# Editing a minibinder against a SleB cell wall hydrolase domain

The target, a cell wall hydrolase SleB domain-containing protein (possibly just one domain of it): MGQDRDVDVLARTLWGEARGEGAAGMVAVGWTIRNRAAKPSWWGRDIVSVCQAPYQFSCWNKSDPNYPYLSGAKQIPAGEYLRAREASLAVISGSQPDPTGGATHYYATTMAKPPAWAAQAKRTATIGRHVFFRDVP

The starting design, an 85-residue minibinder: MLELEDLENMSIEELKKVFRELQRGKDEKNPSPDSVEYRNANKLMAAAGDKIFEASEEGQEFLFEASGYLPDRYYDWKAEQRKKQ

Predicted starting complex, target first:
């Protein structure tokens, strides 16, 4: 099936979304994507559809400066891609277990005001600059 | 049936409603990502989202609320805007 595509699309998403968070942060964000894929909803029903849903990860929007790298029009620097791909493989295989406690949502700790949905959800982890949540209504 | 051209004359508040209605439809119907229905919904959501995102910081916050994520790049952009002030 499309395992290689799942790994590649997830890797590109982690690069665009979380490359500044290091390996642990990329694994955490990747697990939220896997958790969404495991519980289909408006966000998608598989790795690729969760990654590429409009305005779910802005790096997949054509106007985003990262989009040319995700589409392949420009090349992600090889070292950066390899690190993102390692995180992607770890998430998809489960070789690094879910550090987020089943989260499907997160926001940055630097936000002055938490998103409204956070008040109705269960906070499950803080990893890097992100706070992770499950059971969002 | 909503078409891309219908979005041209909508206010930002109408576009937000369209975005949420399409999101709800994807949840209720759970269509295959390969289906015409899914791709059409995504096309409309992307177009509405583009207009909402470019309209204001409040529009950008709406899209974050709807998705449950904020990209690191959004925070970099906000930091750059504060430096200009």
């Amino acid at each position: 099936m499309g395992q290689d595509r799942d790994v590649d699309v997830l890797a590109r998403t982690l690069w665009g979304e979380a490359r500044g968070e290091g390996a642990a942060g990329m694994v955490a964000v990747g697990w939220t994507i896997r958790n969404r894929a495991a519980k289909p909803s408006w966000w998608g029903r598989d790795i690729v559809s969760v990654c590429q849903a409009p305005y779910q990860f802005s790096c997949w929007n054509k106007s985003d400066p990262n989009y040319p790298y995700l589409s392949g029009a420009k090349q992600i620097p090889a070292g950066e891609y390899l690190r993102a791909r390692e995180a992607s493989l770890a998430v998809i295989s489960g070789s690094q277990p879910d550090p987020t406690g089943g989260a499907t949502h997160y926001y940055a700790t630097t936000m002055a005001k938490p998103p409204a949905w956070a008040a109705q959800a269960k906070r499950t982890a803080t990893i890097g600059r992100h706070v992770f949540f499950r059971d969002v209504p | 049936m909503l078409e891309l051209e219908d979005l041209e004359n909508m206010s930002i508040e109408e576009l937000k409603k369209v975005f949420r209605e399409l999101q709800r439809g994807k949840d209720e119907k759970n269509p295959s990502p390969d289906s015409v229905e899914y791709r059409n919904a995504n096309k409309l959501m992307a177009a509405a989202g583009d207009k909402i995102f470019e309209a204001s910081e409040e529009g950008q916050e709406f899209l974050f609320e709807a998705s449950g994520y904020l990209p690191d790049r959004y925070y970099d952009w906000k930091a750059e805007q504060r430096k200009k002030q």

The binder lies across a broad site. Its helix 2 and the following loop meet the target's S41, W42 and R45, while helices 2, 3 and 4 gather around the target's P54 and Y55. Helix 4, the next loop and helix 5 reach the target's Y106–A108 strand, M111, P115, A116 and R129.

All structures and outcomes here are computed, not measured in an assay. Each mutant edits binder residues in the running best, and its edits carry forward only if it improves on that design.

## 1. Q23→R, E65→K, Y75→E

There is reason to expect that these three edits make binding weaker. Previously, Q23 rested on the target's W42, E65 hydrogen-bonded to the backbone of target A116, and Y75 lay against target A108 and M111. The mutant has no reliable pose, and with three charges changed together, no single edit can be blamed.

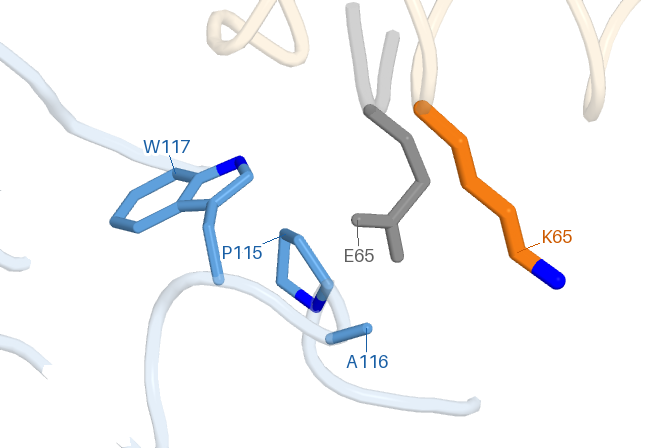
E65→K near the target's P115, A116 and W117, with the old side chain gray, the new one orange and target residues blue. The close-ups each come from a single predicted structure, whose polar contacts are dashed; the description keeps to bonds found in a majority of the models.

## 2. D27→K, E65→D, S67→N

With these edits in place, the target is predicted to be engaged worse than by the running best. D27 had hydrogen-bonded to the target's S41 and W42, and the backbone of S67 to target R36. Reversing the charge at 27 or shortening the acid at 65 could each cost a hydrogen bond, but the complex is too uncertain to tell.

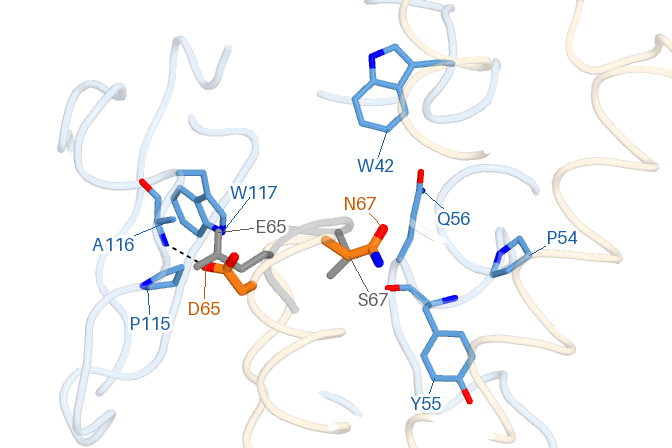
S67→N and E65→D, with the target's P54–Q56 and P115–W117.

## 3. Q23→M, S32→Q, D72→Q

Probably, this trio leaves the binder binding about as tightly. Methionine takes over the packing on the target's W42, and loop position 32 still only grazes target R45. Neutral Q72 gives up a salt bridge to target R129 but also removes a negative charge near target E21, so the two effects may cancel.

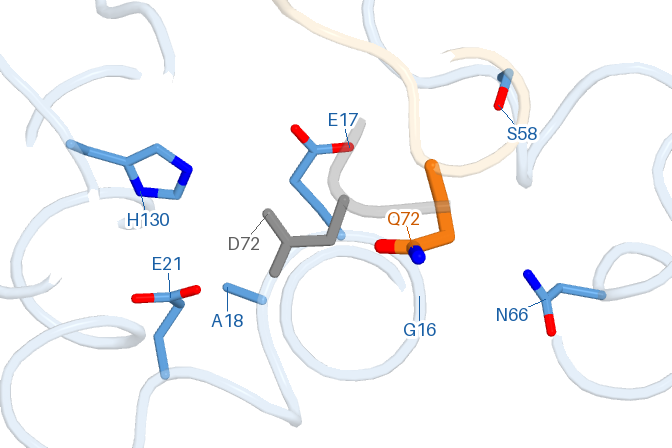
D72→Q near the target's E17, E21, S58 and H130.

## 4. Y75→W

We can expect Y75→W to make binding neither stronger nor weaker. The tyrosine in helix 5 packed against the target's A108 and M111, whereas tryptophan finds no lasting contact. The binder's R73 gains a hydrogen bond to the backbone of target E17, which may compensate. The starting design remains the running best.

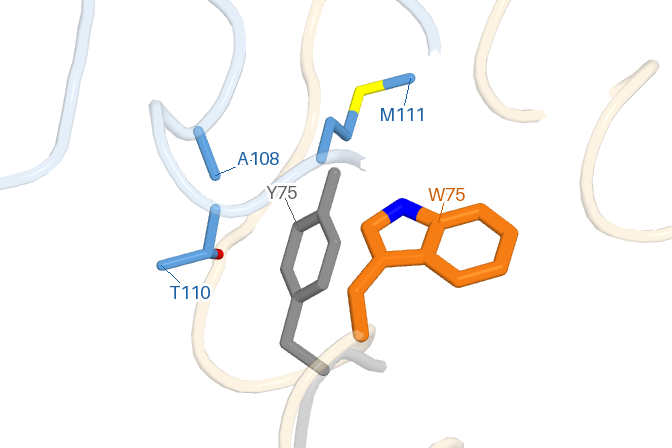
Y75→W beside the target's A108, T110 and M111.

## 5. Y38→H, A66→Y, Y69→W

With these three edits, the modelled binder engages the target far worse than the running best does. Y38 and A66 had been marginal contacts, while Y69 sat among the target's Q56, F57 and Y106. Extra bulk at 66 or 69 may not fit, though no dependable pose emerges to separate the edits.

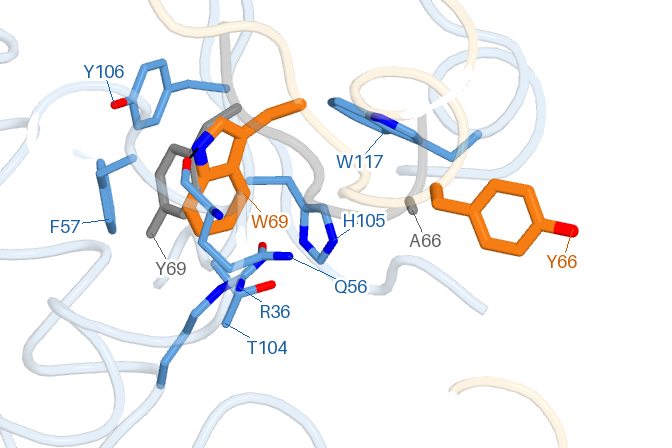
Y69→W and A66→Y, with the target's R36, Q56, F57 and Y106.

## 6. P71→K

P71→K probably leaves the binder holding the target just as tightly. This loop proline only brushed the target's E17 and S58, and lysine only brushes target A108. Neither side chain appears to contribute much here.

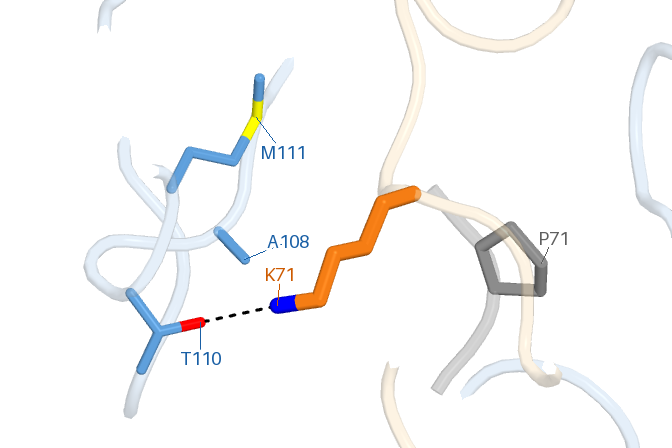
P71→K near the target's A108, T110 and M111, with the old binder laid onto the new pose.

## 7. S32→T, A46→S, L70→T

There is reason to expect that these edits make binding much stronger. Binder position 32 stays at the fringe of target R45, and S46 in helix 3 loosens alanine's contact with target P54.

The striking change is at loop position 70. Leucine simply packed on the target's M111. Threonine keeps that contact, adds target Y107, and forms backbone-to-backbone hydrogen bonds with target Y106 and A108, much as neighboring β-strands do. The binder's D72 also gains a backbone hydrogen bond to target H130. Strand pairing is a plausible source of the gain, although L70→T is not tested alone. All three edits enter the new running best.

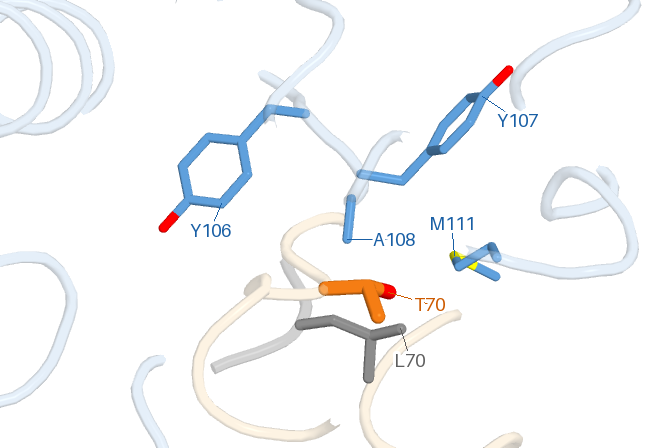
L70→T against the target's Y106, Y107, A108 and M111.

## 8. Y69→Q

With Y69→Q in place, predicted engagement is far worse than for the running best. By now the tyrosine hydrogen-bonds to the target's T32 and R36 and packs on both, as well as on target Q56, F57, H105 and Y106. Glutamine keeps only the contact with Q56. It can form hydrogen bonds too, but seemingly cannot replace a broad ring that fills the pocket and places a hydroxyl at its far end.

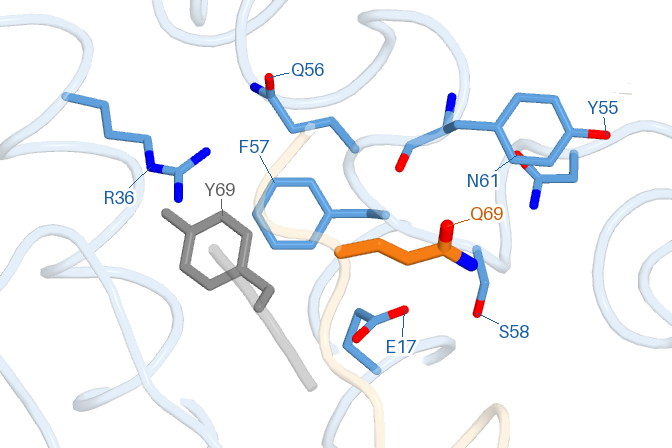
Y69→Q among the target's R36, Y55, Q56 and F57.

## 9. S46→H, Y69→P, Y75→E

Probably, these edits leave the binder binding far less tightly. No trustworthy pose remains. Proline removes the ring at 69 and constrains the loop, histidine adds bulk near the target's P54 and Y55, and glutamate replaces another aromatic at 75. Mutant 8 makes Y69 a natural suspect, but the others may contribute.

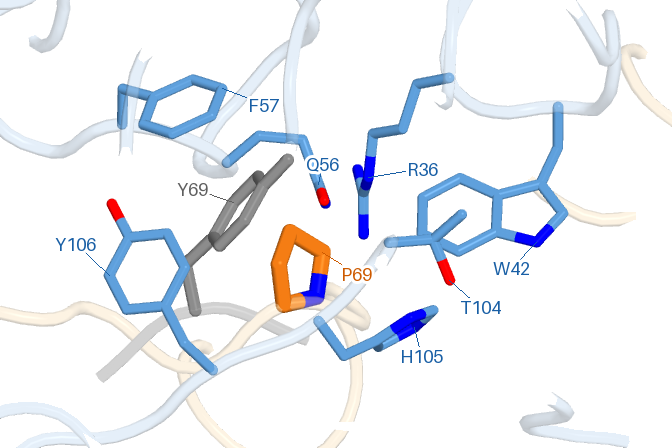
Y69→P with the target's R36, Q56, F57 and Y106.

## 10. P33→D

There is reason to expect that P33→D makes little difference to binding. Proline lay against the target's R45 and S49. Aspartate might seem a good partner for that arginine, yet it makes no consistent contact. This loop's packing through position 33 looks dispensable.

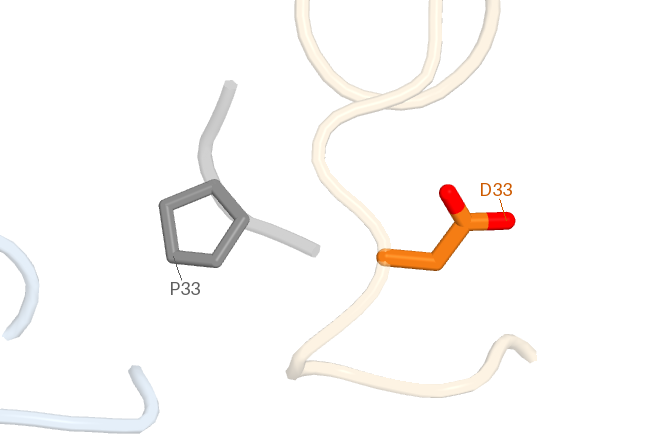
P33→D, with the old binder laid onto the new pose and no target residue close enough to draw.

## 11. A66→E

With A66→E, the target is predicted to be engaged far worse than by the running best. The alanine in helix 4 hardly reached the target's W42, yet the mutant has no convincing placement. The contacts don't explain this. Perhaps a larger side chain disturbs the binder's own packing, which would also fit the tyrosine in mutant 5.

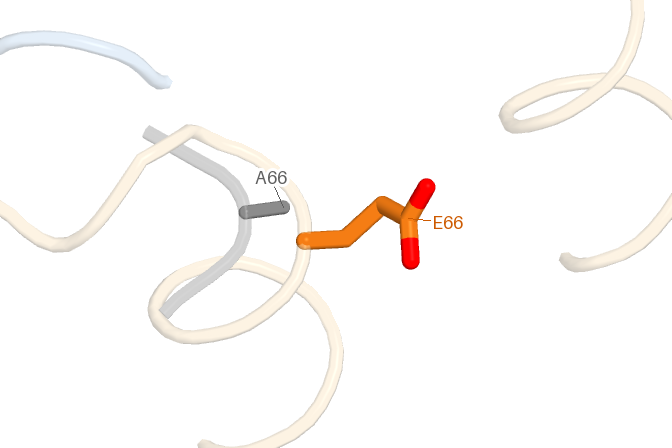
A66→E, with no target residue close enough to draw.

## 12. T70→Q

T70→Q probably leaves the binder gripping the target much less tightly. Glutamine hydrogen-bonds to the target's E17 and Y106, but the backbone pairing with target Y106 and A108 disappears, along with packing on Y107 and M111. The binder's S67, G68 and Y69 also lose hydrogen bonds to target R36, Y106 and T32, respectively. The loop appears to shift out of register, and new hydrogen bonds elsewhere do not make up for it.

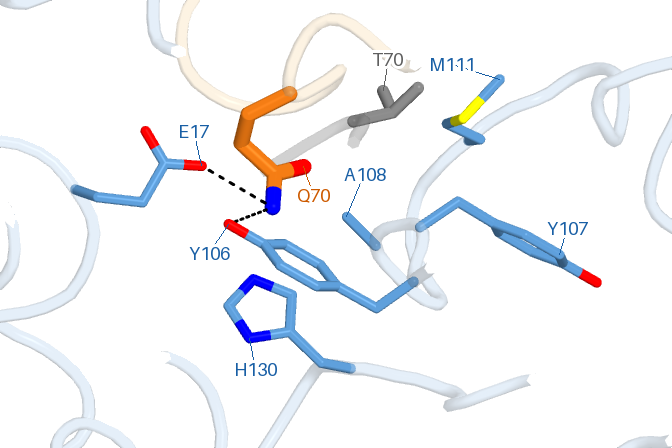
T70→Q with the target's E17, Y106–A108 and M111.

## 13. E65→R

We can expect E65→R to make binding much weaker. From helix 4, glutamate packed on the target's P115 and A116 and hydrogen-bonded to the A116 backbone. With arginine, the pose becomes unreliable. An acid can accept a hydrogen bond from a backbone NH, which arginine and lysine side chains cannot. Aspartate also appeared in a weaker prediction, among other edits, so reach may matter alongside charge.

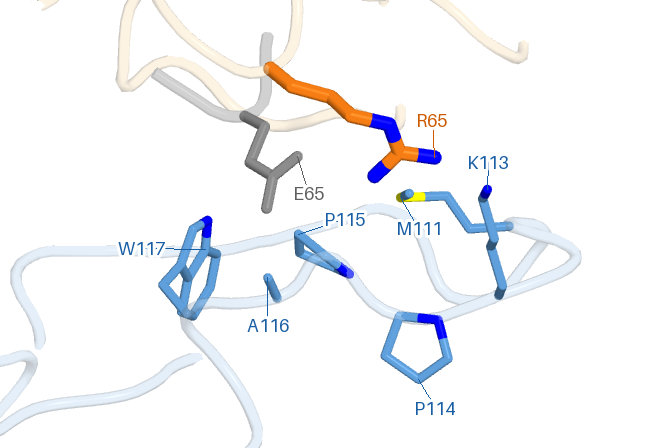
E65→R near the target's P115, A116 and W117, with the variant laid onto the earlier design's pose.

## 14. D72→E

With D72→E in place, the target is predicted to be engaged better than by the running best. Glutamate in helix 5 keeps the salt bridge to the target's R129 and the backbone hydrogen bond to target H130. It adds a hydrogen bond to target T110 and packing on A108, and no longer sits close to the like charge of target E21. One extra methylene seems to preserve the attraction while easing the repulsion. E72 joins the running best.

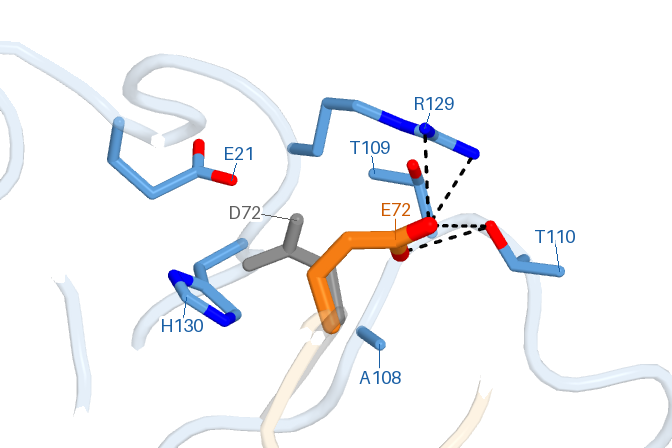
D72→E among the target's E21, A108, T110, R129 and H130.

## 15. N30→Q

Probably, N30→Q leaves the binder binding about as tightly. Both residues hydrogen-bond to the target's R45 through their backbone. Glutamine drops asparagine's side-chain bond to R45 and touches target P40 instead. Nearby, the binder's P31 loses a bond to R45 while its D27 gains one to target S41, apparently an even trade.

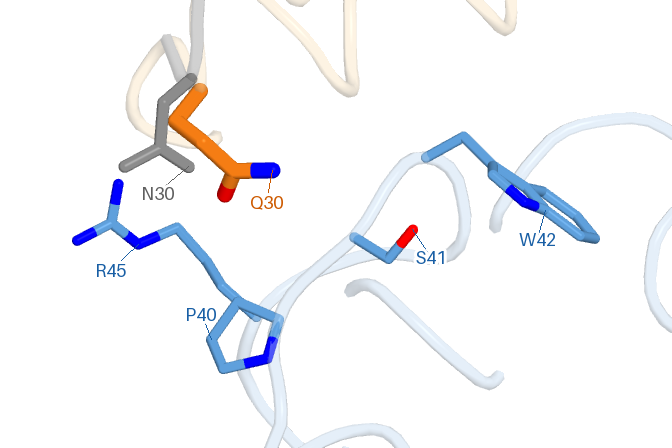
N30→Q with the target's P40, S41, W42 and R45.

## 16. T32→S, T70→M, E72→D

There is reason to expect that these edits make binding weaker. Binder position 32 remains peripheral. Methionine preserves the backbone pairing with the target's Y106 and A108 and even reaches target P115, so the pairing does not strictly require threonine. D72 again sits near target E21 and loses packing on target A108 and H130. Undoing the gain of mutant 14 could explain the decline, leaving methionine's own effect unresolved.

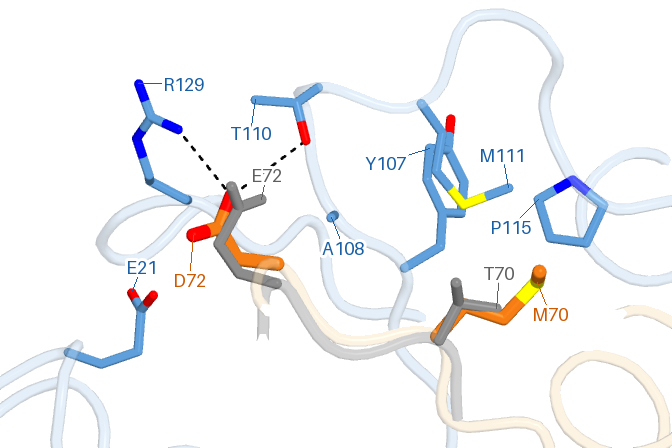
E72→D and T70→M, with the target's E21, Y107, A108, M111 and R129.

## 17. S67→Q

With S67→Q, the modelled binder engages the target far worse than the running best does. This helix 4 serine packed on the target's Q56 while its backbone hydrogen-bonded to target R36. The mutant yields no credible pose. There may be room for only a small side chain, a reading that also fits the asparagine in mutant 2.

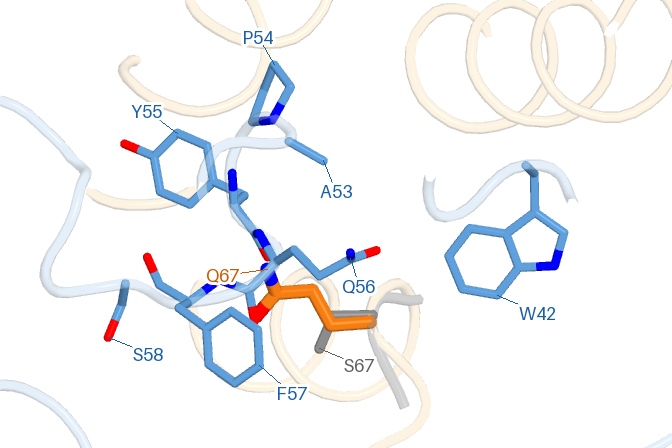
S67→Q near the target's W42 and P54–S58, with the variant laid onto the earlier design's pose.

## 18. N42→L

N42→L probably leaves the binder binding far less tightly. Leucine in helix 3 packs on the target's P54, as asparagine did, so the local contact doesn't explain the drop. Farther away, the binder's K26 and D27 gain contacts, while P33 loses its packing on target R45, D50 its packing on target Y55, and S67 its bond to target R36. The binder may be settling into a less favorable position.

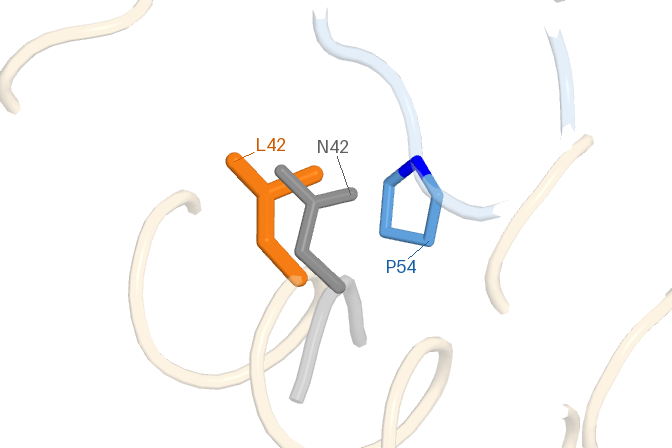
N42→L beside the target's P54.

## What this target wants

The best design overall is mutant 14, which carries S32→T, A46→S, L70→T and D72→E. It has a confidently modelled interface and is predicted to bind far better than the starting design.

Its sequence: MLELEDLENMSIEELKKVFRELQRGKDEKNPTPDSVEYRNANKLMSAAGDKIFEASEEGQEFLFEASGYTPERYYDWKAEQRKKQ

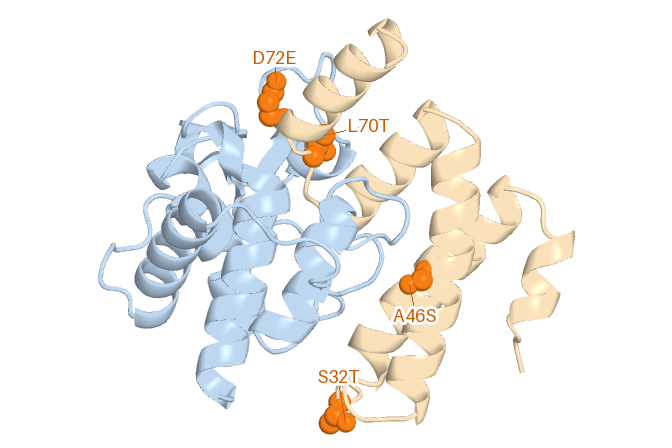
The whole final complex, with the target pale blue, the binder pale orange and side chains that differ from the start as orange spheres.

The predictions favor an interface centered on binder positions 65–72. Position 69 wants tyrosine, filling the pocket lined by the target's T32, R36, Q56, F57, H105 and Y106. Beside it, G68 and T70 pair with the target's Y106–A108 backbone, and threonine is the best-supported choice at 70. Glutamate is favored at 72, where it reaches target R129 while avoiding E21, and at 65, against target A116. Positions 66 and 67 appear to need small side chains, alanine and serine.

A second patch wraps the target's P54 and Y55 with the binder's F19, N42, M45, D50, F53 and L63. Only N42 is probed, and there the polar asparagine is preferred to leucine. Binder positions 30, 33, 71 and 75 each tolerate the one substitution tried alone, without a predicted gain.

The predictions argue against arginine at 65, glutamate at 66, leucine at 42, and glutamine at 67, 69 or 70. Above all, they favor keeping the binder's loop seated against the target's strand, even over edits that offer new side-chain hydrogen bonds.